# Fitting a nanobody to the loops of a bacterial oxidoreductase

An arginine in a surface loop marks this site on the target, an oxidoreductase from a Gammaproteobacteria bacterium. Arginine offers a partner both a charged tip that donates hydrogen bonds and a hydrocarbon stem against which nonpolar groups can rest. The starting binder, a nanobody, meets it with polar and nonpolar side chains alike.

Target sequence: MRLITTVNGYPERQEIDSIWSGYDEPLRLDDEAPRSKAASSLQIEADALPDAFQPHLETTRLILLHLPVFTDGRPYSLAAMLRQHYRYGGEIRIFGDVRAAQLDHLHRCGINSFVLKEDQDAASALDQIGYFSKWYQPNISA

Starting nanobody sequence: DVQLQASGGGSVQAGGSLRLSCVASQNLPSTVERGWYRQVPGSQRERVALIFLSEPEYAGSVEGRFTISRDNAKNSIYLQMNNLKPEDSAVYYCRAKLWNEYWGQGTQVTVSS

Here is the predicted structure of the unmutated complex.
């Protein structure tokens, strides 16, 4: 699997064995989140509600967002909510139908880690992120 | 849109203490890395202390003398600087790293012999 990150303020590429590479296996927020203890890694689905994930935001180093299909707008809205309303500072990593052409928009919504779909060109993805890197900070930092 | 306001700098004799404060304009959860950097004229900014998820990390030159702390209720971090040395003289900047980074305007620390 190919991971692209901007966590360090510039695009980096890695080969990874799992979607949570560098972190613990995630707690899945399907039906157990309200009863679970604090998690260091969290996976949320496109229909996740704030009440389910909000208790974990103070302890979670990684949030995994599932993109079921590239046209689904809900993961974009979740990322924006996490960054703008909740000011979540950890890594937000998107996986699933993640395509090189979507990386700029995903990044603008606050996603800084991307597990590419297997058929995507990682070099093209890096070029797209690198092209927009010079105005990342002004859009978010004020 | 996060604004950081640093304060608490000043002049002190070697062996003295100072406490720096950095207030954020809004609530920043513990998953936002915060920290202190310092710069002398003609050098790059160097890391002094960071705090992430309540775990502090220090540059070797200040470990044991400086303590970073976080008070989320006041949107603030602090740097307690004890046993100050002339080589600690610098402009101290606070930083918050969300998915991008924000900097305070700096506060001057001057340690005289």
């Amino acid at each position: 699997m190919r991971l692209i990150t901007t966590v360090n303020g510039y695009p980096e590429r890695q080969e990874i064995d799992s979607i949570w590479s560098g972190y613990d296996e995630p707690l899945r927020l399907d039906d157990e989140a309200p009863r679970s203890k604090a998690a260091s890694s969290l996976q949320i689905e496109a229909d996740a509600l704030p009440d389910a994930f909000q208790p974990h935001l103070e302890t979670t180093r990684l949030i995994l967002l599932h993109l079921p299909v590239f046209t689904d707008g809900r993961p974009y809205s979740l990322a924006a909510m996490l960054r703008q309303h909740y000011r979540y500072g950890g890594e937000i990593r998107i996986f699933g139908d993640v395509r090189a052409a979507q990386l700029d928009h995903l990044h603008r919504c606050g996603i800084n880690s991307f597990v590419l779909k297997e058929d995507q060109d990682a070099a093209s993805a890096l070029d797209q992120i690198g092209y927009f890197s010079k105005w990342y900070q002004p859009n978010i930092s004020a | 849109d996060v604004q950081l306001q640093a304060s608490g700098g000043g002049s002190v004799q070697a062996g003295g203490s100072l406490r720096l404060s950095c207030v954020a304009s809004q609530n920043l959860p513990s998953t936002v890395e915060r920290g202190w950097y310092r710069q002398v004229p003609g050098s790059q900014r160097e890391r002094v202390a960071l705090i992430f998820l309540s775990e502090p990390e220090y540059a070797g030159s200040v470990e044991g003398r400086f303590t970073i702390s976080r008070d989320n209720a006041k949107n603030s971090i602090y740097l307690q600087m004890n046993n100050l040395k002339p080589e600690d003289s610098a402009v101290y900047y606070c930083r918050a790293k969300l998915w991008n980074e924000y900097w305070g305007q700096g506060t001057q620390v001057t340690v005289s012999s």

Nothing here has been tested at the bench; structures and binding effects are all computed. Residues are numbered sequentially along each chain, without an antibody numbering scheme.

The arginine is target R87. In the starting model, binder Q26 hydrogen-bonds to it, while binder P29 and L98 lie against it. Nearby, S30 and T31 of the binder's CDR1 loop hydrogen-bond to target E58 and the backbone of target G89, respectively. CDR2 covers target T59 and R61, and W99 of CDR3 rests against target R83, H107 and G110.

## The side chains of CDR2 and CDR3

Step 1 places F52→S and L98→Y in the starting design, and predicted binding shifts unfavorably. Binder F52 originally lies against target R61, and binder L98 against target R87. The variant cannot be placed reliably, so its contacts are unknown. Serine gives up a broad ring suited to an arginine, while tyrosine may crowd the leucine's space. Either could be responsible, and neither is kept.

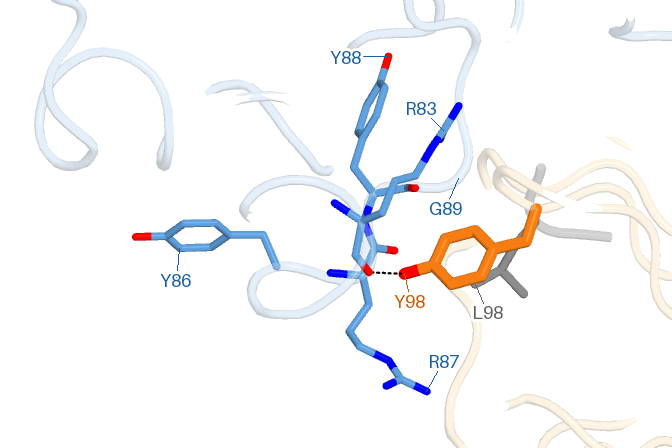
Binder L98→Y beside target R83, Y86, R87, Y88 and G89, with the old side chain gray, the new one orange and target residues blue. These views use one predicted model apiece and draw its polar contacts as dashes; the text counts only contacts that most of the models share.

Step 2 combines K97→H with W99→Y, and the model says the pair weakens the interface. Beforehand, binder K97 donates a hydrogen bond to the backbone of target V7, and binder W99 spans target R83, H107 and G110. No dependable arrangement emerges afterward. Histidine has less reach than lysine and tyrosine less surface than tryptophan, so both contacts may suffer. The starting design stands.

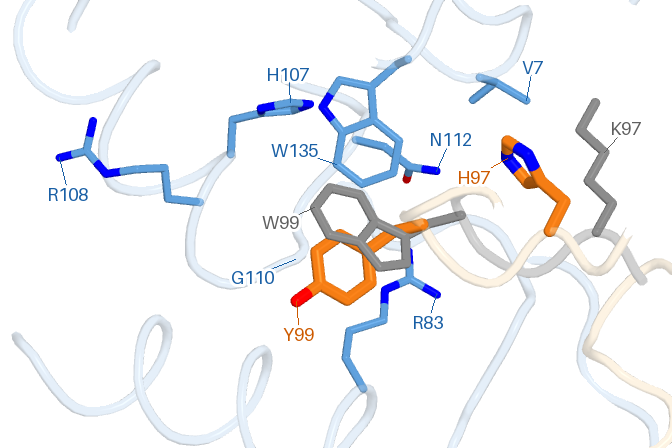
Binder K97→H and W99→Y among target residues including V7, R83, H107 and G110.

In step 3, the form carrying W99→Y and Y102→L is predicted to grip the target less tightly. Binder Y102 only grazes target R87 before the change, and the variant's position is uncertain. The recurring loss of tryptophan suggests that its large ring matters at target R83 and H107, although neither step isolates it. Both replacements are dropped.

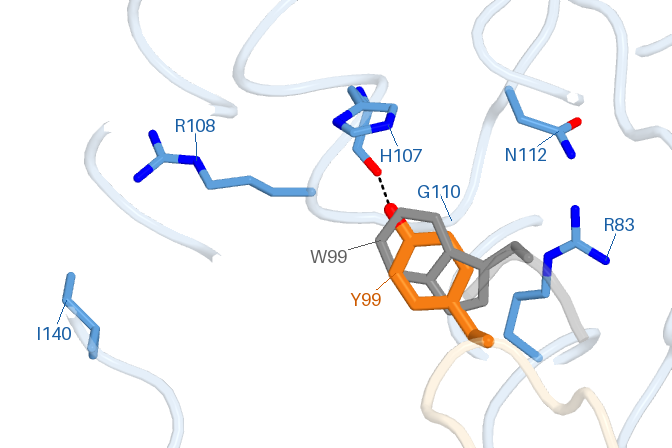
Binder W99→Y with target R83, H107, R108, G110, N112 and I140.

Step 4 puts L53→I into the starting design and favorably shifts computed binding. Like leucine, isoleucine sits against target T59 and R61, but it branches closer to the backbone and may fit them more snugly. Contacts also change in CDR1. Binder T31 gives up its packing and hydrogen bond with target G89, settles against target T59, hydrogen-bonds to the backbone of target L57, and pairs its own backbone with that of target G90. A change of shape alone can thus be felt in another loop. This becomes the best design so far.

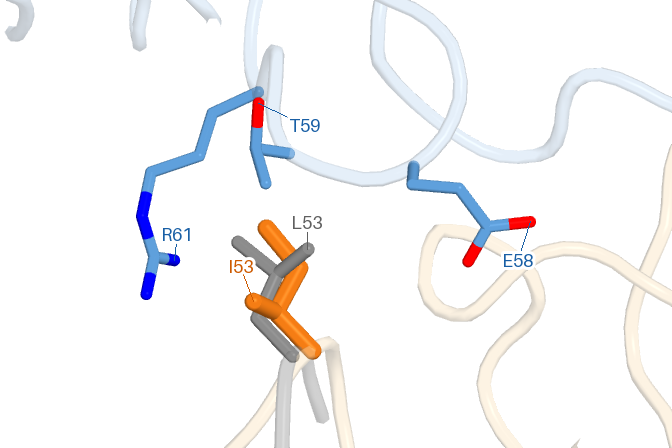
Binder L53→I next to target E58, T59 and R61.

## Around target R87

Step 5 tries P29→L alone, and the model says it greatly weakens the interface. Binder P29 rests against target R87, whereas the leucine variant has no trustworthy placement. Proline supplies a compact nonpolar surface and also restricts the backbone. Leucine is nonpolar too, so the likelier loss is the shape that proline gives CDR1. Proline stays.

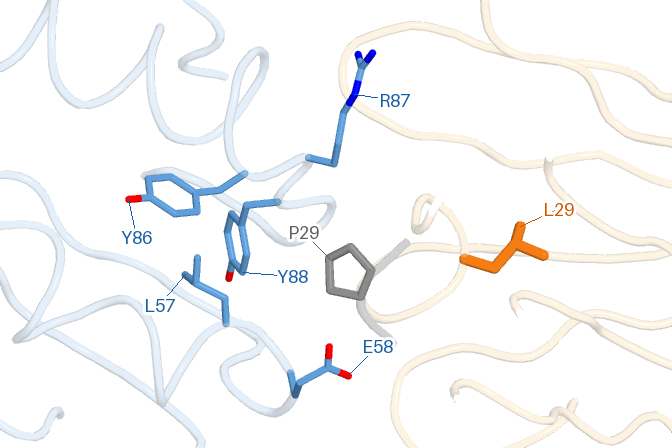
Binder P29→L, laid onto the earlier design's pose, near target L57, E58, Y86, R87 and Y88.

In step 6, the form with L98→G and Y102→F is expected to grip the target more tightly. Binder L98 had leaned on target R87, while the glycine merely brushes target G89. The ring at binder position 102 skims target R87 with or without its hydroxyl. Elsewhere, binder S30 gains packing against target E58. Binder T31 recovers its packing and hydrogen bond with target G89, while losing packing against target E58 and T59 and its backbone bond to target G90. Glycine may give the loops room to settle, but the credit belongs to the pair, and both are carried forward.

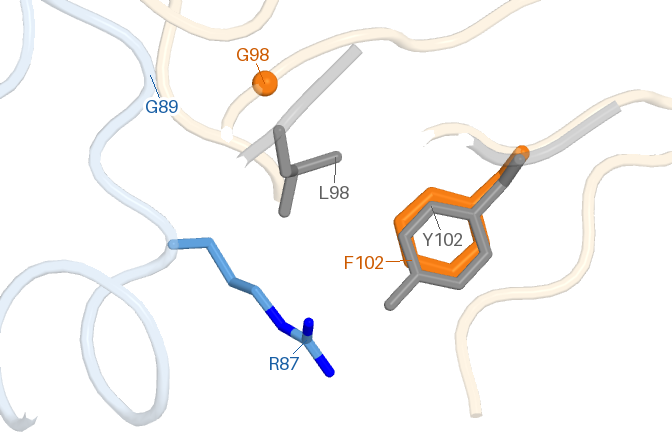
Binder L98→G and Y102→F with target R87 and G89.

Step 7 places Q26→I and V32→S in the best design so far, with a large unfavorable shift in predicted binding. Binder Q26 had hydrogen-bonded to target R87, which an isoleucine side chain cannot do. Binder V32 had only marginal contact with target R87 and G89, though it may help support its own loop. The variant's contacts cannot be read with confidence, so these remain possible causes, and the pair is set aside.

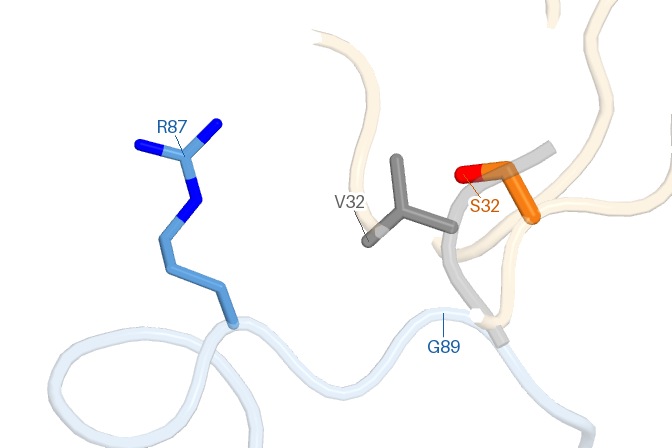
Binder V32→S near target R87 and G89.

Step 8 joins P29→L to K97→Y, and the model says the interface is much weaker. By now binder K97 has no persistent target contact, whereas binder P29 still lies against target R87. No reliable complex is found for the variant. Given step 5, losing proline could account for the result, which tells us little about the tyrosine. Neither is retained.

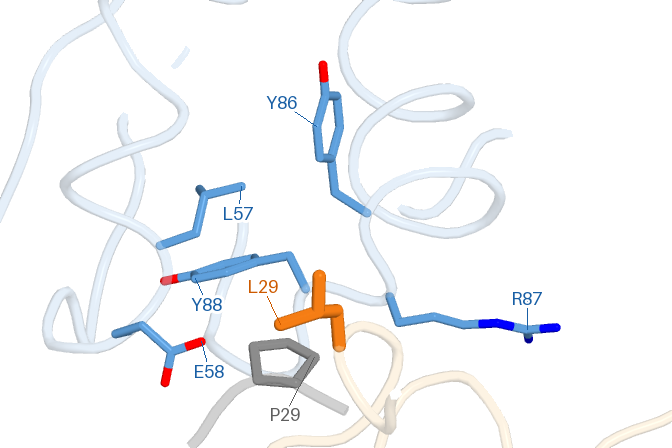
Binder P29→L, superimposed on the earlier design's pose, with target L57, E58, Y86, R87 and Y88.

In step 9, the P29→L and E55→D form is predicted to hold the target far less tightly. Binder E55 is only at the fringe of target R61 beforehand, and the variant's binding geometry is unresolved. Removing the proline that meets target R87 is again a sufficient explanation, so the effect of shortening the acid is hidden. The design from step 6 remains in place.

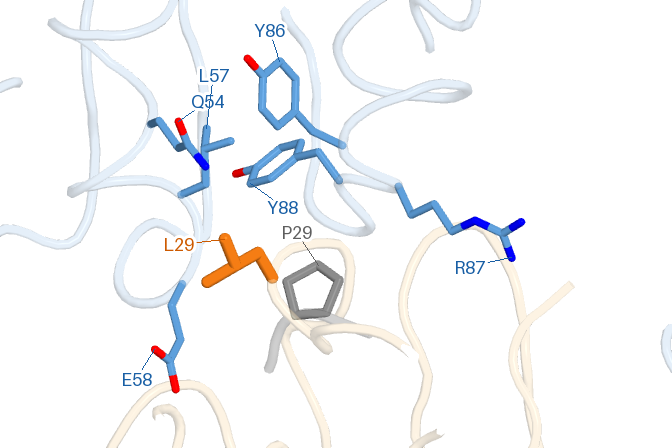
Binder P29→L amid target Q54, L57, E58, Y86, R87 and Y88.

## The edges of CDR2 and CDR3

Step 10 introduces S54→D and F102→Y, which together shift modelled binding favorably. Neither serine nor aspartate at binder position 54 holds a lasting target contact, and the restored tyrosine grazes target R87 as phenylalanine did. Binder W99 gains packing against target I111. Meanwhile, packing is lost between binder L28 and target R87 and between binder S30 and target E58, as is the hydrogen bond from binder T31 to the backbone of target L57. These contacts do not clearly explain the gain. An added negative charge might suit this arginine-rich site, but aspartate is not tested alone. Both replacements enter the best design so far.

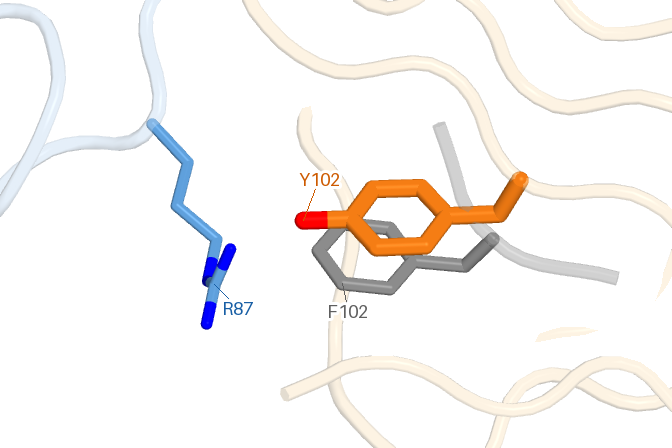
Binder F102→Y beside target R87.

Step 11 makes the replacement P56→I, and the model says it leaves the interface essentially intact. Neither residue engages the target consistently. Unlike binder P29, this proline appears dispensable, a reminder that a residue's value depends on its location. With no clear gain, the replacement is not adopted.

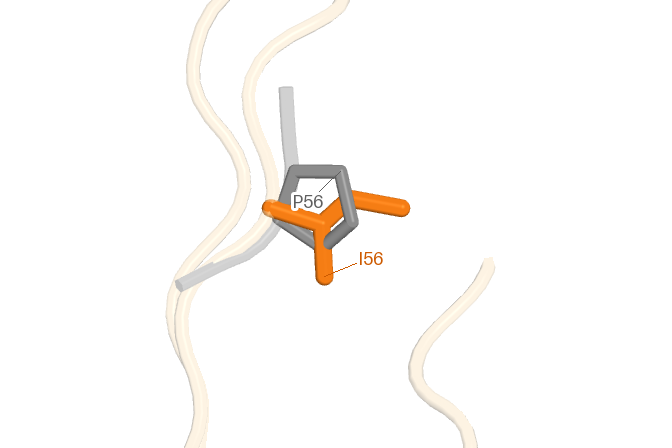
Binder P56→I, with no target residue close enough to be drawn.

In step 12, the form bearing E55→D and G98→Q is computed to grip the target far less tightly. Binder E55 now forms a salt bridge with target R61, and aspartate preserves it. Where glycine only brushed target G89, glutamine hydrogen-bonds to the backbones of target R83 and Y88 and lies along target R87. New packing also appears from binder T31, Q44 and F52 to target E58, N139 and G90, respectively.

The contacts therefore do not explain the loss. Glutamine might strain the loop or pay heavily for shedding water, or the shorter acid might make a poorer bridge. Added contacts need not improve predicted binding, and the pair is discarded.

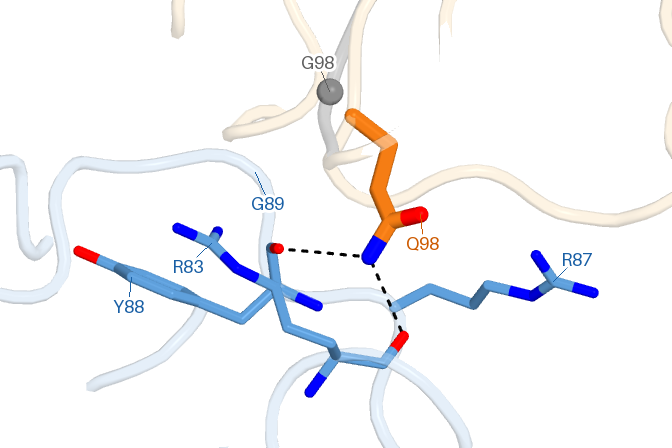
Binder G98→Q with target R83, R87, Y88 and G89.

## Along the target loop from E58 to R61

Step 13 places T31→R in the best design so far and shifts predicted binding sharply for the worse. Binder T31 nestles against target Y88 and G89 and hydrogen-bonds to the latter's backbone. The arginine variant finds no convincing fit. A long, positive side chain probably cannot occupy a space so close to the target backbone, and nearby target R61 may repel it. Threonine is kept.

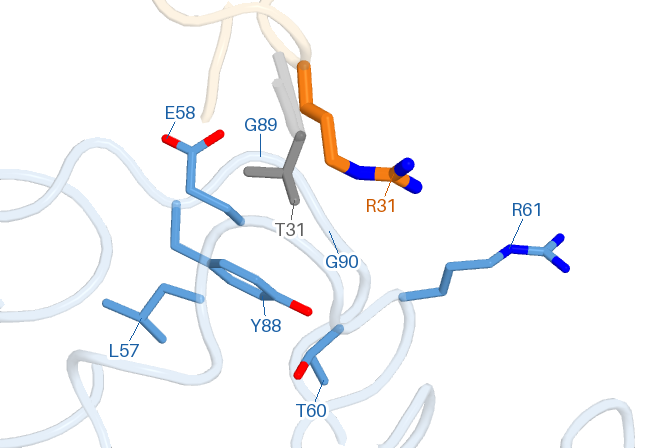
Binder T31→R among target residues including E58, R61, Y88, G89 and G90.

Step 14 pairs P29→A with I53→L, and the model says they severely weaken the interface. Beforehand, binder P29 meets target R87 and binder I53 covers target T59 and R61; afterward, the docking is too uncertain to describe. Leucine reverses the favorable replacement of step 4, while alanine, though small, lacks proline's backbone constraint. Both may contribute, and neither goes forward.

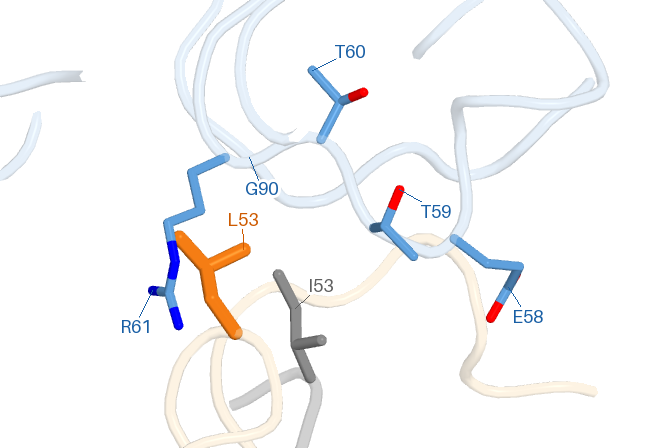
Binder I53→L, laid onto the earlier design's pose, by target E58, T59, T60, R61 and G90.

In step 15, the S30→K form is predicted to grip the target about as tightly. Binder S30 hydrogen-bonds with target E58 in a network involving both side chains and backbones, while lysine makes only glancing contact with it. Attraction between opposite charges may offset the lost bonds, or those bonds may be worth little more than bonds to water. Serine remains.

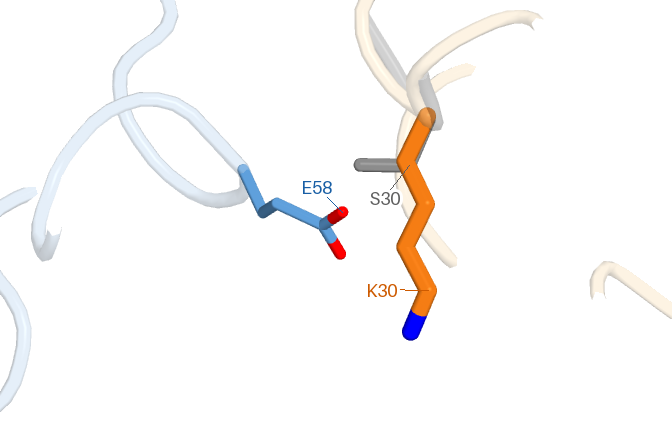
Binder S30→K opposite target E58.

Step 16 puts S30→Y and W99→Y into the best design so far, and the computed shift in binding is strongly unfavorable. It replaces both the serine bonded to target E58 and the tryptophan now spread across target R83, H107, G110, I111 and N112. The variant has no well-defined position on the target. Lysine was tolerated at binder position 30, but a rigid ring may not be, so the loss cannot be assigned to tryptophan's removal alone. Both replacements are rejected.

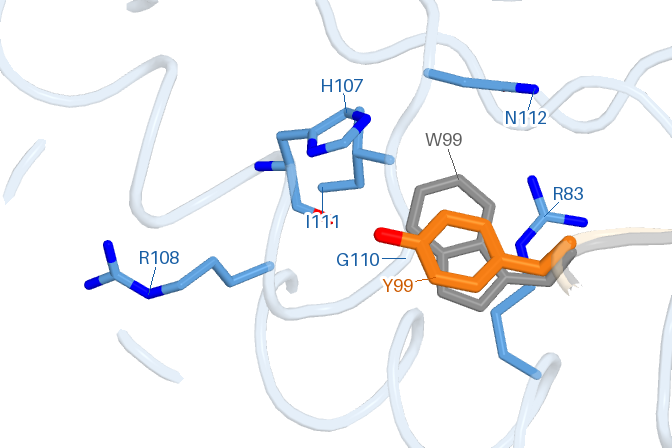
Binder W99→Y, overlaid on the earlier design's pose, with target R83, H107, R108, G110, I111 and N112.

## The whole interface

The best design overall comes from step 10 and is predicted to bind far better than the start. It carries L53→I, S54→D and L98→G, with position 102 back at tyrosine. Its interface is modelled with confidence and includes a framework contact, from the backbone of binder R45 to target S141.

Final nanobody sequence: DVQLQASGGGSVQAGGSLRLSCVASQNLPSTVERGWYRQVPGSQRERVALIFIDEPEYAGSVEGRFTISRDNAKNSIYLQMNNLKPEDSAVYYCRAKGWNEYWGQGTQVTVSS

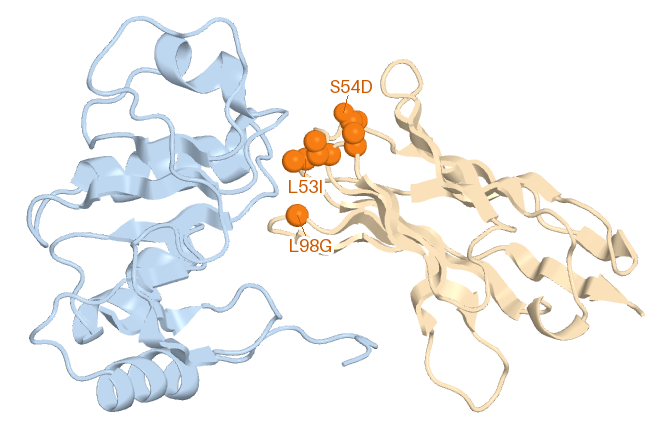
The final complex, with the target pale blue, the binder pale orange and side chains that differ from the start shown as orange spheres.

In CDR1, the predictions favor proline at binder position 29 against target R87, and a small hydrogen-bonding threonine at 31 against target Y88 and G89. Binder Q26 supplies a polar partner for target R87, though it is changed only as part of a pair. Binder S30 bonds to target E58, but lysine does about as well.

In CDR2, they favor isoleucine over leucine at 53, with aromatic F52 and acidic E55 joining it around target R61. In CDR3, they favor a broad tryptophan at 99 over the target patch around R83 and H107; every variant with tyrosine there fares worse, always alongside another replacement. Binder G98 and D54 likewise draw their support from paired replacements.

The predictions argue most directly against leucine at binder position 29 and arginine at 31, and they counsel caution about shrinking W99 or filling position 98 merely to add contacts. They favor compact residues where the binder approaches the target's backbone, with broad rings and acidic partners for its arginines.